Researcher: How does a nanobody grip a patch where aromatic and aliphatic side chains on strands are bordered by polar, charged loops? The target is a DUF1579 domain-containing protein from Micromonosporaceae.

Target sequence: MAQNDFDFFHGKWSVHNRRLTEDGWIEFPADCSVRGLVGGIGFVDEMTFPTLGSGGSTIGLYDSNRGLWAHYWVSTRDGVLQPPVFGTSAGEFYGDDEVDGKPVKVRYLWDVHSNDAFRWEQAFSSDGELTWETNWVMEFSRIV

Starting nanobody: EVQLVESGGGLVQAGGSLRLSCVASGITISGHIMAWYRQPPGNERDWVATIIRSSISYADSVKGRFTVSRDNAKNTLYLQMNSLEPEDTATYYCWDFRRNIWGQGTLVTVSS

Predicted starting complex, target first:
């Protein structure tokens, strides 16, 4: 069933981050804990970035009436739930974002290697999805 | 004005195939979330399939038999229906997520 597409994500993860900043790529660790929601309708994760002093959560929800996953992000820096990105079981998610007040398109890619390892990528497009610039990569390794 | 117009419905015997078209005007469907739904006689509208960019999601009841595709040059969404069964009998609708716009529907009747 499509609502089980992210059941592999349940549990605890050690995460290696690479993120593009104005000063170039930086690397940092994260810890991630994921649980399923009641009724099997999705998941919630809690992620911390110990070296940055911040964190956030993603709520993933499956809408069986539209055949879509919606992934919602909230950061500890402001506590504001962001509009979702949408995707399917294929692991490609799309949404809208902005950089310095200018609209961009956002893409997430979930590249699942096994039950114990996967990669997540974020990319922006400023040319209507013709080209994508990856600006965040997370490598997940399951703990225990 | 935004419009979605379905066509290609008709009477077909079980095991047969049909291709439905949904022609859009007033919007460019490239990159939009679009979907197919169907309403069996006397029943509520059921979800069939959704496309977002190149990713497609199918209802379990049609997976492996139905295929969605999109022709951006013709601004047209397609539903290829193979191995049709009597329970596929319904009015089929295309839907645009962004504007919550439906087409008028096209009737598919599958005889046993």
């Amino acid at each position: 069933m499509a609502q089980n597409d992210f059941d592999f994500f349940h549990g605890k993860w050690s995460v290696h981050n690479r993120r593009l900043t104005e000063d170039g790529w930086i690397e940092f660790p994260a810890d991630c804990s994921v649980r399923g929601l009641v009724g099997g309708i999705g998941f919630v994760d809690e992620m911390t970035f110990p070296t940055l002093g911040s964190g956030g959560s993603t709520i993933g929800l499956y809408d069986s009436n539209r055949g879509l996953w919606a992934h919602y992000w909230v950061s500890t820096r402001d506590g504001v739930l962001q509009p979702p990105v949408f995707g399917t079981s294929a692991g490609e998610f799309y949404g809208d974002d902005e950089v310095d007040g200018k609209p961009v398109k956002v893409r997430y890619l979930w590249d699942v290697h096994s039950n114990d390892a996967f990669r997540w990528e974020q990319a922006f497009s400023s040319d209507g999805e013709l080209t994508w610039e990856t600006n965040w990569v997370m490598e997940f390794s399951r703990i225990v | 004005e935004v419009q979605l117009v379905e066509s290609g419905g008709g009477l077909v015997q079980a095991g047969g195939s049909l291709r439905l078209s949904c022609v859009a005007s007033g919007i460019t469907i490239s990159g939009h979330i679009m979907a197919w739904y169907r309403q069996p006689p006397g029943n509520e509208r059921d979800w069939v399939a959704t496309i977002i960019r190149s990713s497609i999601s199918y209802a379990d009841s049609v997976k492996g038999r139905f295929t969605v595709s999109r022709d951006n040059a013709k601004n047209t969404l397609y539903l290829q229906m193979n191995s049709l069964e009597p329970e596929d009998t319904a009015t089929y609708y295309c839907w645009d997520f962004r504007r919550n716009i439906w087409g008028q529907g096209t009737l598919v009747t599958v005889s046993s």

Modeller: It has to combine nonpolar packing with well-placed polar partners. All structures and binding outcomes here are computed, and none has been measured. Numbering is sequential along each chain, not by antibody convention. Each variant builds on the best design so far, the template.

Researcher: Is S57H in CDR2 with F97M in CDR3 an upgrade for binding?

Modeller: No, it's a large predicted downgrade. In the template, S57 hydrogen-bonds to the backbone of target G67 and touches target T88, while F97 rests against target R66 and F86. The variant has no reliable placement, so neither change can be singled out.

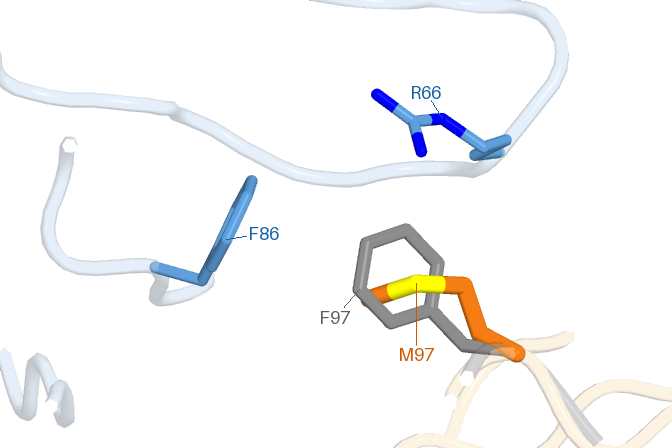
F97M overlaid on the template's pose near target R66 and F86, with the old side chain gray, the new orange and target residues blue. Each close-up shows one of several predicted models, with close polar atoms joined by dashes; a bond that most other predictions lack is treated as absent in the text.

Researcher: Summarise the binding consequence of F97Y with R99N, both in CDR3.

Modeller: Essentially unaltered predicted binding, so the template stays. Tyrosine keeps an aromatic ring against target R66 and F86, and binder position 99 makes no lasting contact either way.

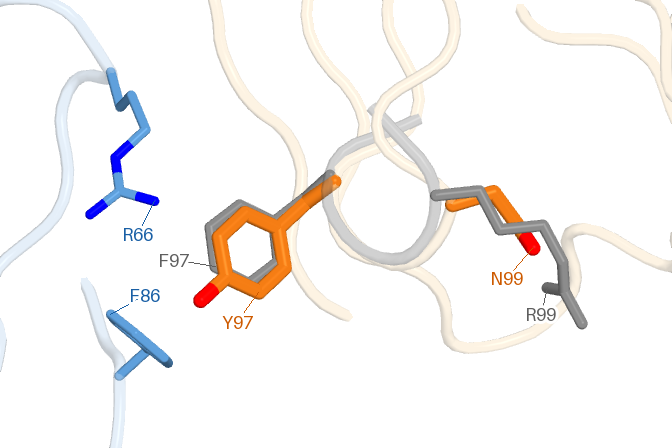
F97Y and R99N, with target R66 and F86.

Researcher: What is the expected affinity change for G31T in CDR1 with S55G in CDR2?

Modeller: An increase, and this becomes the template. T31 gains a faint contact with target E129. Where S55 leaned on target T88, glycine only grazes that residue and target A90, and binder S57 loses its packing on the same threonine. These contacts don't readily explain the gain.

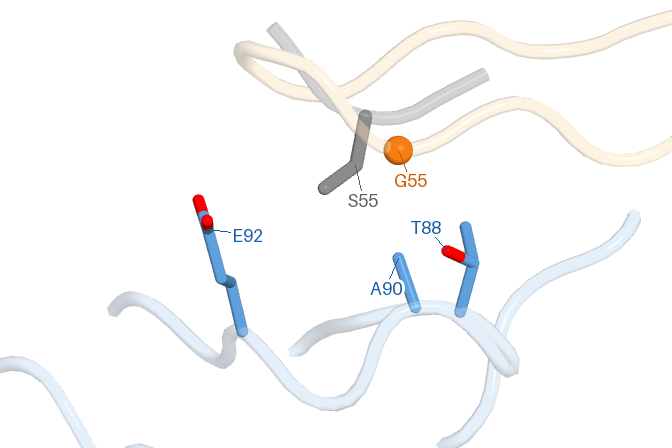
S55G, with target T88, A90 and E92.

Researcher: Describe the change in predicted affinity from S54N with I56S, both in CDR2.

Modeller: Predicted affinity holds about steady, and the template stays. Asparagine preserves serine's hydrogen bond to target E92. Binder position 56 only brushes target T88 before and after, which may be why it tolerates a small polar residue.

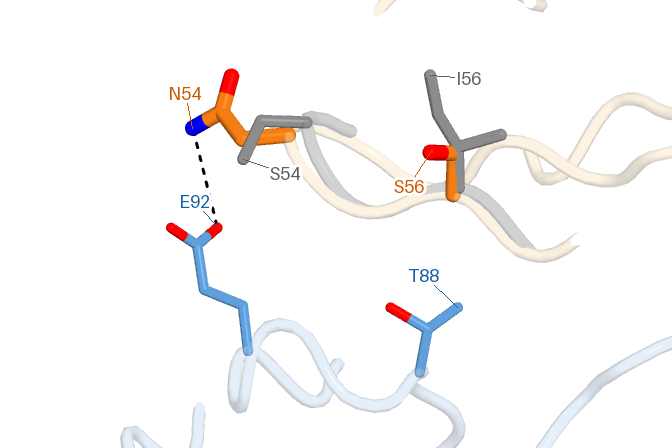
S54N and I56S, with target T88 and E92.

Researcher: Is R53S with I56V, also in CDR2, an upgrade?

Modeller: No, it's a steep predicted downgrade. R53 lies against target Y94 and forms a salt bridge with target E129, whereas I56 is peripheral. Serine lacks arginine's reach and charge, a plausible cause, though the variant's binding position is uncertain.

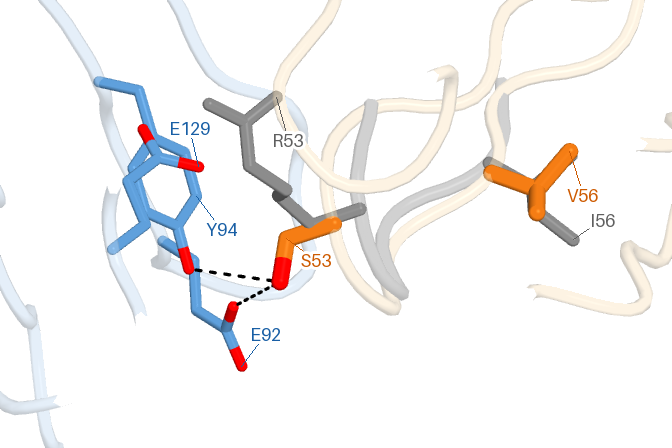
R53S and I56V, with target E92, Y94 and E129.

Researcher: Summarise what S57I with F97L does to binding.

Modeller: Greatly reduced predicted binding. Isoleucine lacks the hydroxyl S57 can offer the backbone of target G67, and leucine removes the flat ring that meets target R66, L68 and F86 in this template. Either loss could matter, but no dependable complex emerges to show the new contacts.

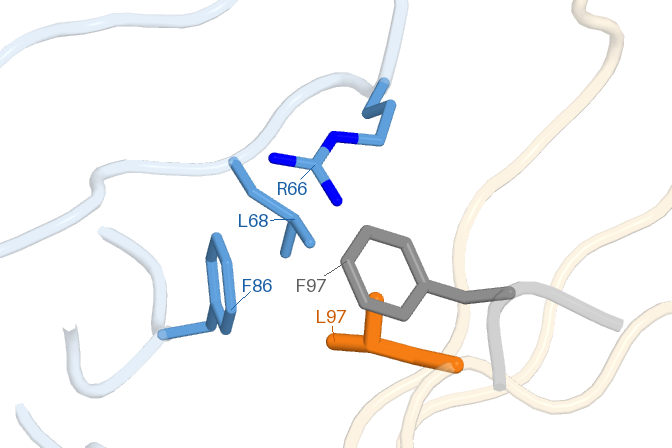
F97L, with target R66, L68 and F86.

Researcher: What affinity change is expected for T31K with I52Y in CDR2?

Modeller: A large decrease. K31 trades a light touch on target E129 for a hydrogen bond to the backbone of target G128, and Y52 meets target F86, G87 and Y94 as isoleucine did. However, the binder's framework W47 loses its hydrogen bond to the backbone of target R66. Perhaps the bulkier residues shift how the nanobody sits.

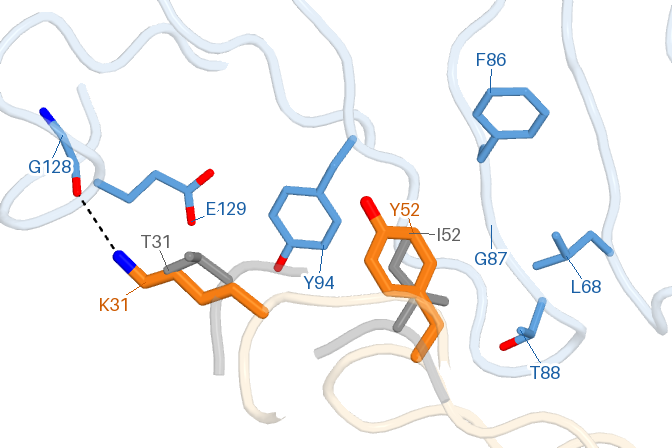
I52Y and T31K, with target residues including F86, Y94, G128 and E129.

Researcher: Describe how predicted affinity responds to R53Y with F97I.

Modeller: It falls sharply. Y53 still meets target Y94 and both packs against and hydrogen-bonds to target E129, but the salt bridge is gone. I97 keeps contact with target R66 while losing target L68 and F86. Lost charge and thinner nonpolar packing may both contribute.

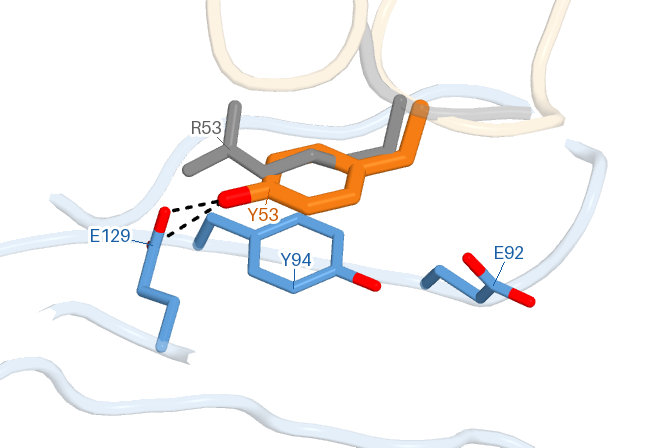
R53Y, with target E92, Y94 and E129.

Researcher: Is R53G with F97W an upgrade over the template?

Modeller: No, it's a predicted downgrade. G53 gives up the salt bridge and merely skims target E92 and Y94. W97 retains target R66 and F86 but loses target L68. Meanwhile, binder T31 settles against target E129, and binder S54 gains a backbone hydrogen bond to target E92, possibly cushioning the loss.

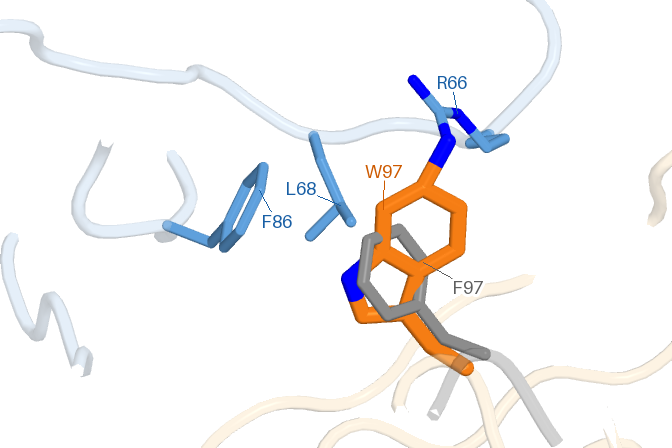
F97W, with target R66, L68 and F86.

Researcher: Summarise the binding consequence of R53I with G55E.

Modeller: Much weaker predicted binding. Isoleucine cannot replace the salt bridge to target E129, and glutamate adds bulk and charge where glycine grazed target T88 and A90. A more negative loop probably suits this acidic region poorly, though the variant cannot be placed with confidence.

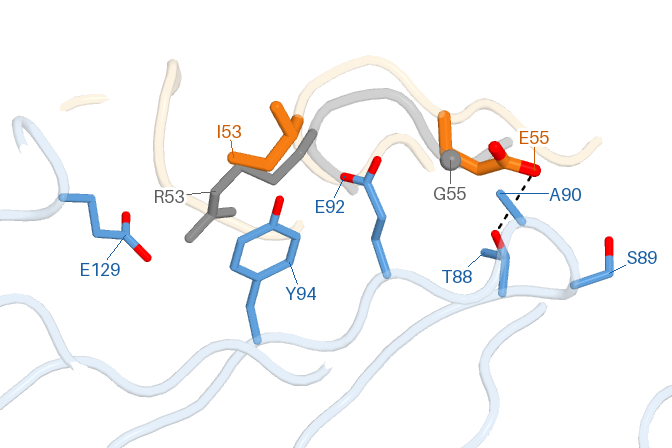
R53I and G55E, with target residues including T88, A90, E92, Y94 and E129.

Researcher: What is the expected affinity change for I56T with S57A?

Modeller: A decrease. T56 brushes target T88 just as isoleucine did. A57 stays against target G67 but loses the hydrogen bond to its backbone. The missing hydroxyl is the likelier cause, although the changes come together.

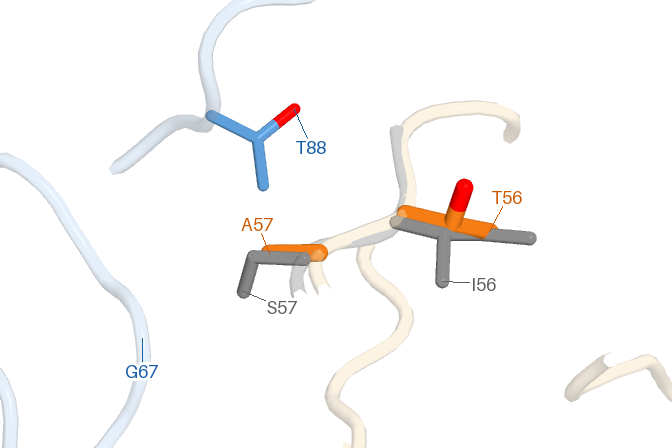
S57A and I56T, with target G67 and T88.

Researcher: Describe the change in predicted affinity from G55A with R99Y.

Modeller: Predicted affinity rises, and both changes enter the template. Like glycine, A55 only skims target T88 and A90. Binder position 99 still has no stable partner, and binder S54 loses its hydrogen bond to target E92. The contacts leave this improvement unexplained.

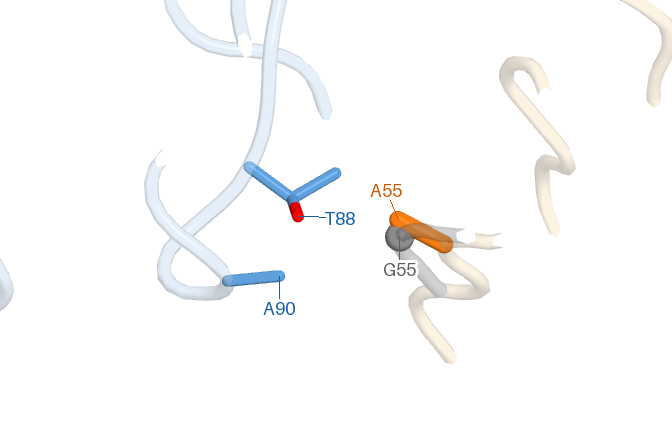
G55A, with target T88 and A90.

Researcher: Is S57N with W95D in CDR3 an upgrade?

Modeller: No, it's a major predicted downgrade. N57 keeps the hydrogen bond to the backbone of target G67 and adds packing on target T88. W95 lay against target R66, but D95 finds no steady partner. This suggests that a broad ring serves that arginine better than an opposite charge does, though N57 may share the blame.

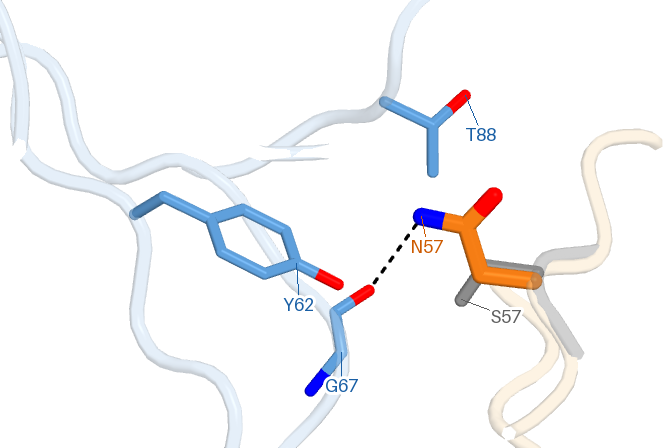
S57N, with target Y62, G67 and T88.

Researcher: Summarise what R53Y with A55P means for binding.

Modeller: Sharply reduced predicted binding. Tyrosine removes the charge that pairs with target E129, and proline constrains the loop's backbone beside target T88 and A90. With no trustworthy bound arrangement, both explanations remain tentative.

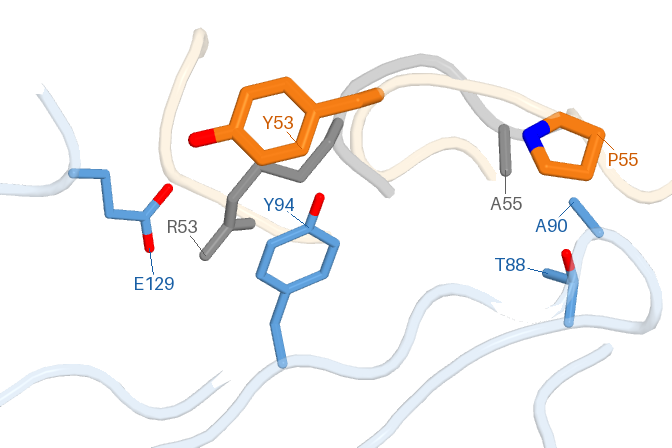
R53Y and A55P overlaid on the template's pose, with target T88, A90, Y94 and E129.

Researcher: What affinity change is expected for I52V with R98D in CDR3?

Modeller: An increase, and both changes are kept. I52 touched target F86 and Y94, while the smaller valine meets target T88 and Y94. R98 sat near the similarly positive target K105, so D98 may relieve repulsion without making a lasting contact itself. Binder T31 also packs against target E129 now. Neither change can take the credit alone.

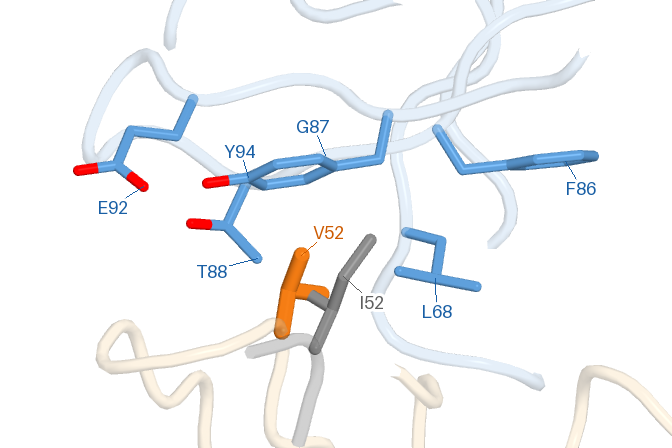
I52V, with target residues including F86, T88 and Y94.

Researcher: Which design comes out best overall?

Modeller: That last variant, which carries G31T, I52V, S55A, R98D and R99Y relative to the start. Its predicted binding is far better than the starting design's, and its interface is modelled with confidence.

Final nanobody: EVQLVESGGGLVQAGGSLRLSCVASGITISTHIMAWYRQPPGNERDWVATIVRSAISYADSVKGRFTVSRDNAKNTLYLQMNSLEPEDTATYYCWDFDYNIWGQGTLVTVSS

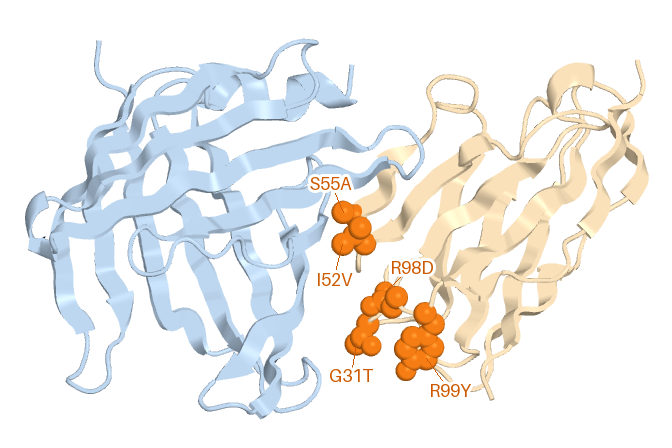
The whole final complex, with the target pale blue, the binder pale orange and side chains that differ from the start as orange spheres.

Researcher: So what does this target want from a binder?

Modeller: The predictions favor aromatic rings around target R66, supplied by binder W47, W95 and F97. The last also covers target L68 and F86, and tyrosine appears tolerated in its place. They favor hydrogen bonds to the target's backbone from N65 to G67, made by binder Y37, W47, T50 and S57, with binder I33 and T50 against target L68. Binder position 53 seems to need a long, positive side chain that lies on target Y94 and pairs with target E129.

Elsewhere on the binder, they favor threonine at 31, a compact aliphatic residue at 52, a small one at 55 and no positive charge at 98. They argue against replacing R53, removing the rings at 95 or 97, adding bulk at 52 or losing the hydrogen bond at 57. Because the changes come in pairs, each single-position preference remains an inference.